Side-chain changes in a nanobody directed at a Cytophagales DUF3299 protein

The site on this DUF3299 domain-containing protein from Cytophagales combines many aromatic and aliphatic side chains with scattered charges, spread over strands, loops and short helices. A binder must cover that nonpolar surface while accommodating the polar groups within it. The binder here is a 126-residue nanobody, whose three variable loops are CDR1, CDR2 and CDR3. All structures and binding outcomes described are computed, and none is an experimental measurement.

Target sequence: MKKILGLVFVLCLFIGAESQAQQKISWEQLQDVKFKRRYNATYDAFFHYPVFGNKVKALEGKDVILTGYMIPLDVAAGMYALSAVPYSMCFFCGGAGPESVLGLIFKKPGRRYRTDEYISFRGTFRLNAADVENFNYILEEAVLVPS

Starting nanobody: EVQLQASGGGLVQAGGSLRLSCAASGRFFIWSVQAWFRQAPGKEREFVTAINWFMNNPSYTDSVKGRFTISRDNAKNTVYLEMNSLKPEDTAVYYCATILSAINAEYYDDEDFDYWGQGTQVTVSS

Residues are numbered sequentially along each chain, not by an antibody scheme. Every mutation is in the binder, and each variant is made from and compared with the template, the best design up to that point.

The first variant, F54S, replaces a CDR2 phenylalanine that rests against target L73, F91 and V101. It is predicted to destabilize the complex greatly. No reliable binding arrangement emerges, plausibly because a small polar side chain cannot cover this hydrophobic patch.

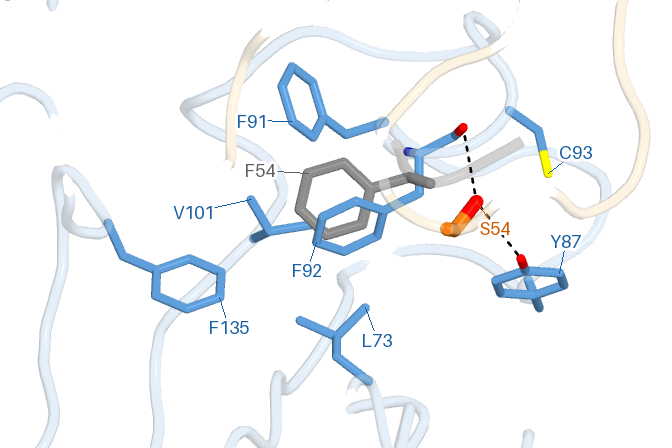
F54S near target L73, F91 and V101, with the old side chain in gray, the new one in orange and target residues in blue. Throughout, dashed lines are the polar contacts of just the one model drawn; the description keeps to bonds found in a majority of the models.

F54G removes the same ring, which touches target L73, F91 and V101, and leaves no side chain. The variant is inferior by the score. The binder shifts, and the G54 backbone hydrogen-bonds to target Y87, apparently too little to replace the nonpolar contact. The contacts do not explain why glycine fares less badly than serine.

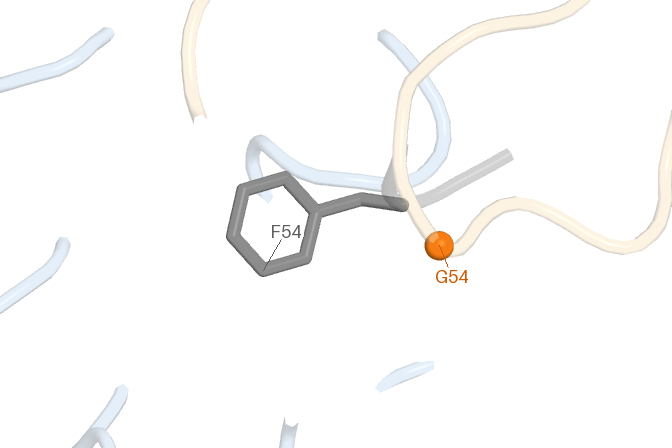
F54G, with the old binder overlaid on the new pose and no target residue near enough to draw.

In CDR1, W31F replaces a tryptophan that contacts target F92, P98, V101 and F135. This mutation is predicted to stabilize the complex, and the variant becomes the template. F31 lies against target F91, N134 and F135, while binder N52 loses contact with target F92. The smaller ring may fit more easily among the target's phenylalanines while keeping an aromatic contact.

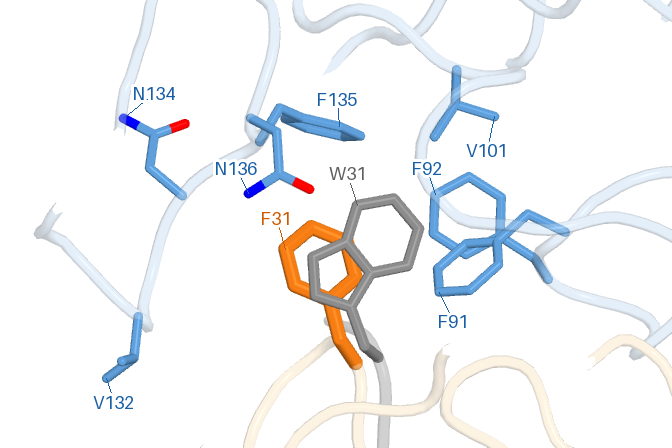
W31F among target F91, F92, N134 and F135.

A102F enlarges a CDR3 alanine that touches target F91. By the score, the result is far inferior. F102 still meets F91, but binder S101 loses its contact and a hydrogen bond with target H48, and binder I103 leaves target F35. The added bulk seems to dislodge its neighbors in the loop.

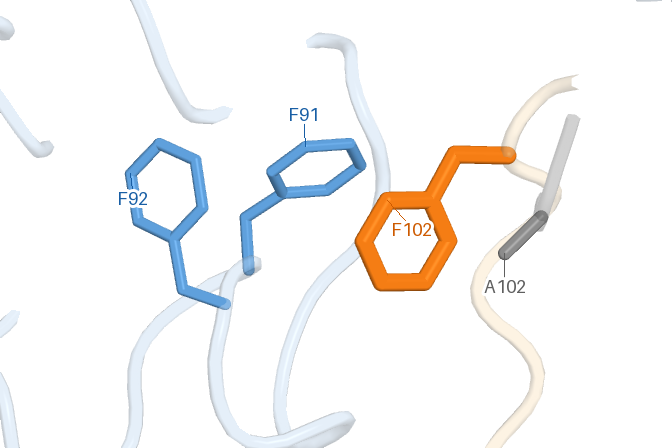
A102F beside target F91 and F92.

L100E puts a carboxylate in place of the CDR3 leucine that lies on target F47. A large destabilization is predicted. The model finds no dependable placement for the binder, consistent with the cost of pressing a negative charge against a phenyl ring.

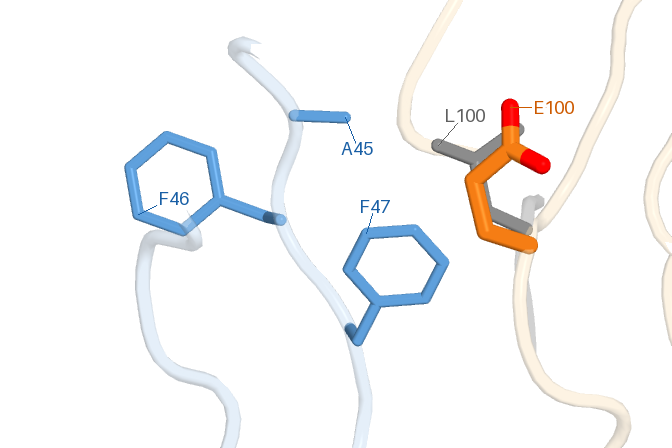
L100E near target A45, F46 and F47.

The next variant pairs P58L in CDR2 with D112F in CDR3, two positions with no persistent target contact. It is superior by the score, and both mutations join W31F in the template. Neither new side chain makes a lasting contact, although binder F54 now reaches target F135. An indirect effect on loop shape is possible, but the contacts do not establish it, and neither mutation can be credited alone.

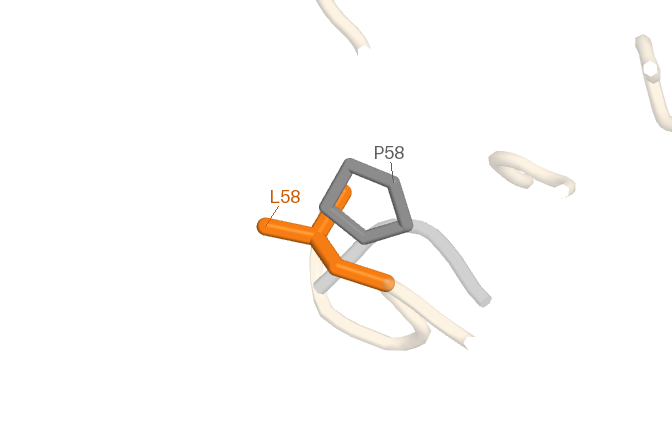
P58L, with no target residue within drawing range.

F31S and I103V together shorten two binder residues: F31, which in this template touches target P98, V101 and F135, and I103, which touches target F35, H48 and P98. The pair is predicted to destabilize the complex strongly. The binder moves, and S31 contacts only target F91, whereas V103 keeps all the isoleucine's partners. Loss of the ring is the likelier cause, though the two mutations are not separated.

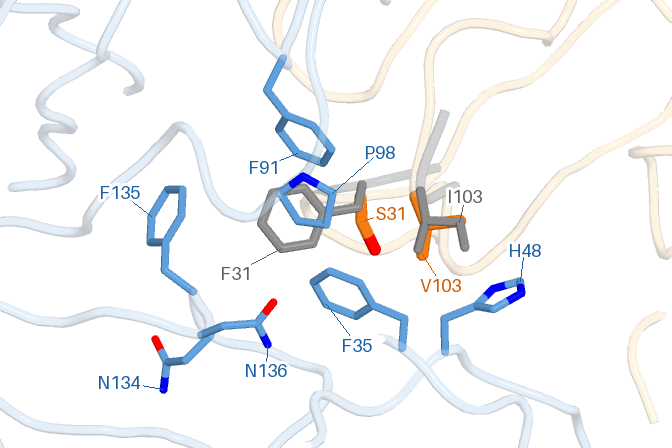
I103V and F31S with target F35, H48, F91, P98 and F135.

A102F is then made on the current template, where the alanine only grazes target P98. This variant is inferior by the score. F102 reaches target F91, but the pose shifts, with binder I30 leaving target N134 and F135 and binder F31 leaving target P98. The ring appears to gain its contact at the expense of CDR1.

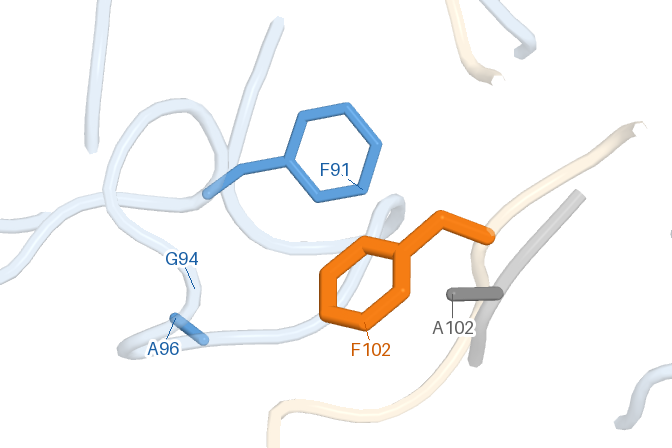
A102F near target F91, G94 and A96.

Another variant combines F54I with L100E. Binder F54 currently touches target L73, F91 and F135 and hydrogen-bonds through its backbone to target Y87, while binder L100 lies on target F47. The combination is far inferior by the score. I54 contacts only target L73 and F92, and E100 sits against F47. Either could be responsible, although L100E was already very costly alone on an earlier template.

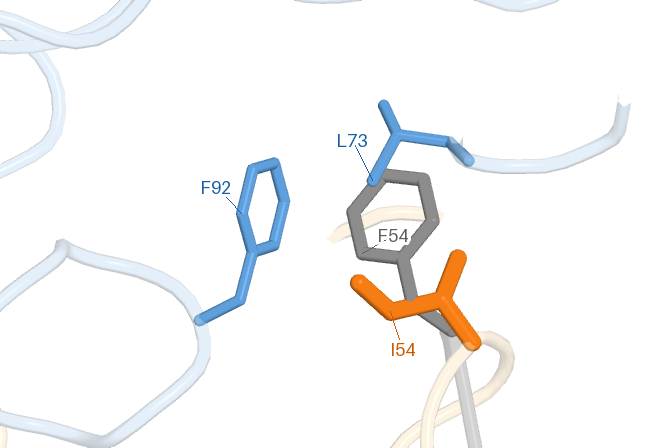
F54I with target L73 and F92, the old binder overlaid on the new pose.

F29Y adds a hydroxyl to the CDR1 ring that sits among target Y43, F47, V132 and E133. The complex is predicted to be much less stable. Y29 keeps the same partners, but the binder shifts, W53 in its CDR2 loses target L73, and its F54 loses target F135 and the bond to target Y87. The hydroxyl may be hard to accommodate without displacing the whole binder.

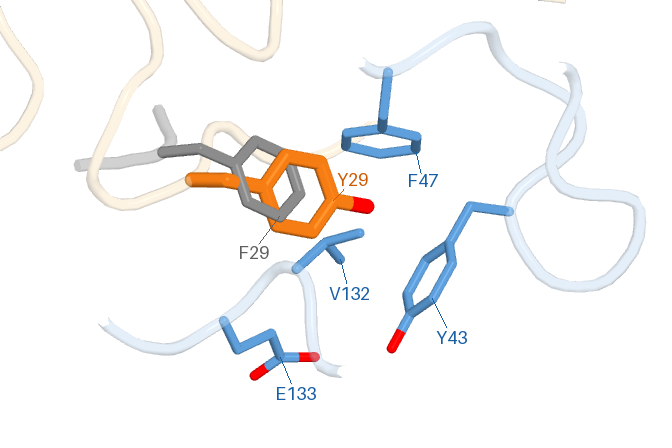
F29Y among target Y43, F47, V132 and E133.

F54W enlarges the binder ring that contacts target L73, F91 and F135. The score places this variant far below the template. W54 retains only L73, and the backbone bond to target Y87 is gone. Since smaller, branched and larger replacements all fare worse, this patch seems to require the shape of phenylalanine as well as its hydrophobicity.

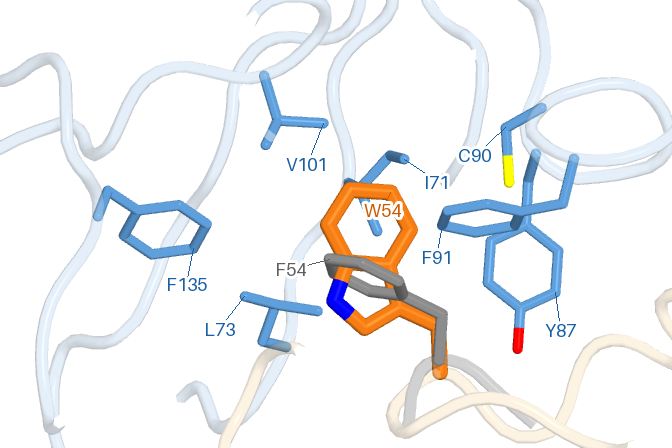
F54W with target L73, Y87, F91 and F135.

In CDR3, D114S replaces the aspartate that forms a salt bridge with target R37. It is predicted to destabilize the complex. The binder adopts a different pose, in which S114 touches target Y43 and hydrogen-bonds to its backbone. The charge pair probably helps to position the binder in a way that a neutral hydroxyl cannot.

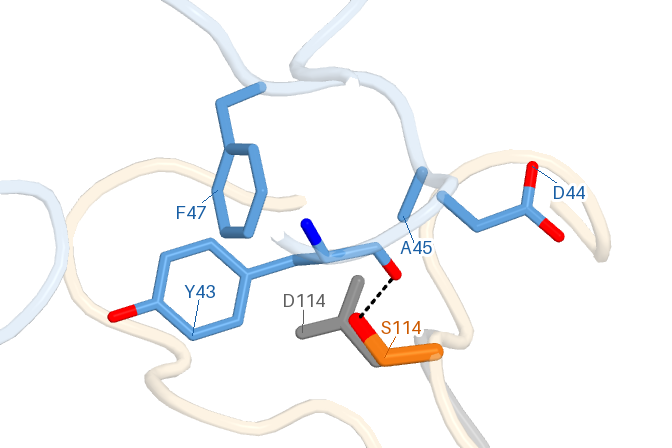
D114S near target Y43, D44, A45 and F47, the old binder overlaid on the new pose.

S101L alters a CDR3 serine that contacts target F47 and H48 and is hydrogen-bonded to H48 both through its own backbone and to the histidine's backbone. The variant is far inferior by the score. L101 still touches both residues, but the hydrogen bonds disappear and the pose shifts. A small polar side chain likely permits a close approach that leucine prevents.

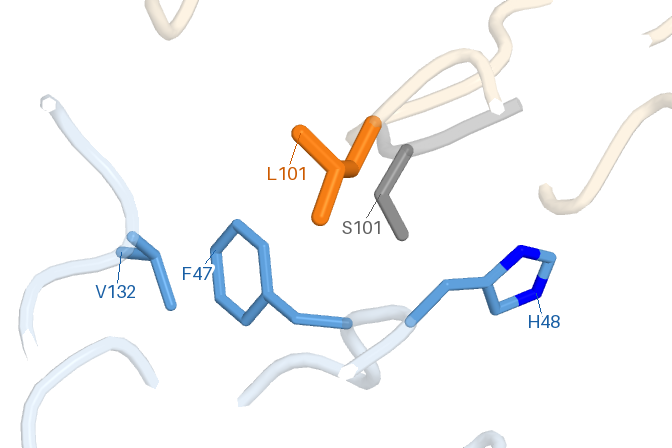
S101L with target F47, H48 and V132.

A102L places a branched aliphatic group where the binder alanine brushes target P98. The prediction is a large destabilization. L102 contacts target F91, and CDR1 loses the same contacts with target N134, F135 and P98 as in the second A102F variant. Both aromatic and aliphatic bulk appear to crowd this position.

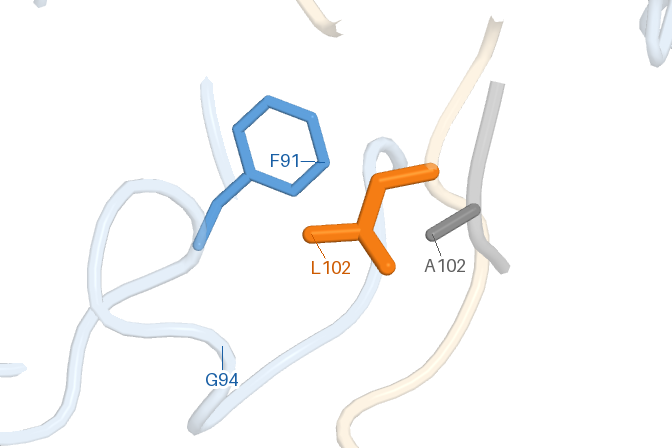
A102L beside target F91 and G94.

F31M is combined with Y115F, replacing the binder ring that lies on target P98, V101 and F135 and the CDR3 tyrosine that hydrogen-bonds to the backbone of target F46. Together they are far inferior by the score. No trustworthy pose results. Methionine lacks a rigid flat face and phenylalanine lacks the hydroxyl, so either or both could account for the loss.

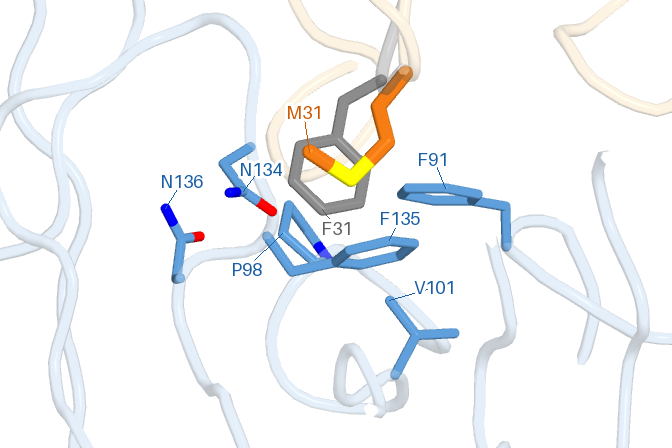
F31M with target P98, V101 and F135, the variant overlaid on the earlier design's pose.

A105L and D114L introduce two leucines into CDR3, where the alanine lightly contacts target F91 and F92 and the aspartate pairs with target R37. This variant is predicted to destabilize the complex considerably. In a shifted pose, L105 meets target G94, and L114 lies against target R37, F46, F47 and H48. The broader contact may not repay the lost salt bridge, in keeping with D114S, but A105L may also contribute.

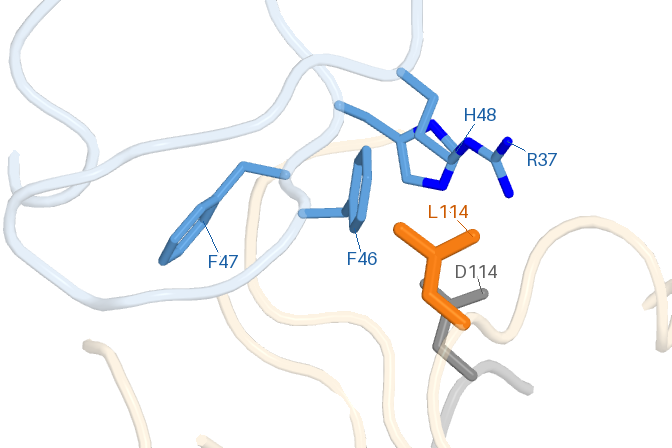
D114L with target R37, F46, F47 and H48.

Y107W enlarges a CDR3 tyrosine that has no lasting contact with the target. By the score it is inferior. W107 reaches target G94, but the binder moves, separating its F31 from target P98 and V101 and its W53 from target L73. A contact with glycine is probably poor compensation for these hydrophobic ones.

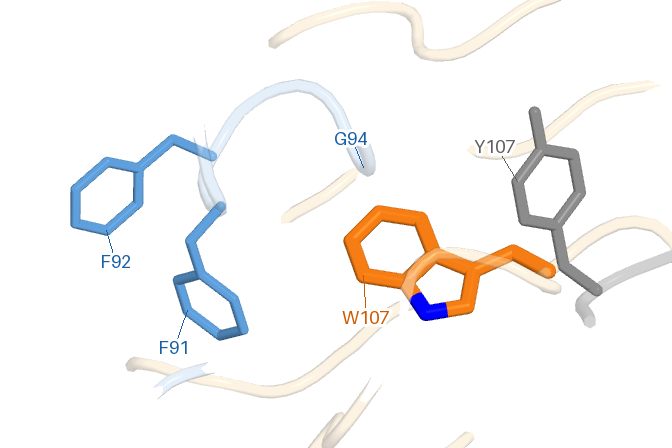
Y107W near target F91, F92 and G94.

The best design overall carries W31F, P58L and D112F. It is far superior to the starting nanobody by the score, and its interface is predicted with confidence.

Final nanobody: EVQLQASGGGLVQAGGSLRLSCAASGRFFIFSVQAWFRQAPGKEREFVTAINWFMNNLSYTDSVKGRFTISRDNAKNTVYLEMNSLKPEDTAVYYCATILSAINAEYYDDEFFDYWGQGTQVTVSS

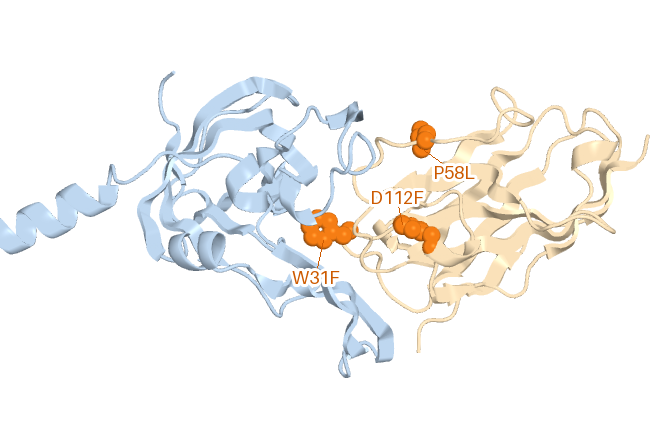
The final complex, with the target in pale blue, the binder in pale orange and side chains that differ from the start as orange spheres.

For this target, the predictions favor closely fitted nonpolar side chains supported by a few polar anchors. The binder does best with phenylalanine at 29 against target Y43, F47 and V132, at 31 against target P98, V101 and F135, and at 54 against target L73, F91 and F135. Position 100 favors leucine over a charged residue on target F47. Binder I30, W53 and I103 add further nonpolar contact, although none is varied alone. The polar anchors are binder S101, hydrogen-bonded to target H48, and binder D114, paired with target R37. The bonds from binder R27 to target E133 and from binder Y115 to target F46 are also present but not tested in isolation. Leucine at 58 and phenylalanine at 112 are favored as a pair, without direct contact.

The predictions disfavor tryptophan at binder positions 31, 54 and 107, a hydroxyl on the ring at 29, small residues at 54, bulk at 101 or 102, and loss of the charge at 114. A larger side chain that gains a contact here often does so while the binder shifts and gives up others.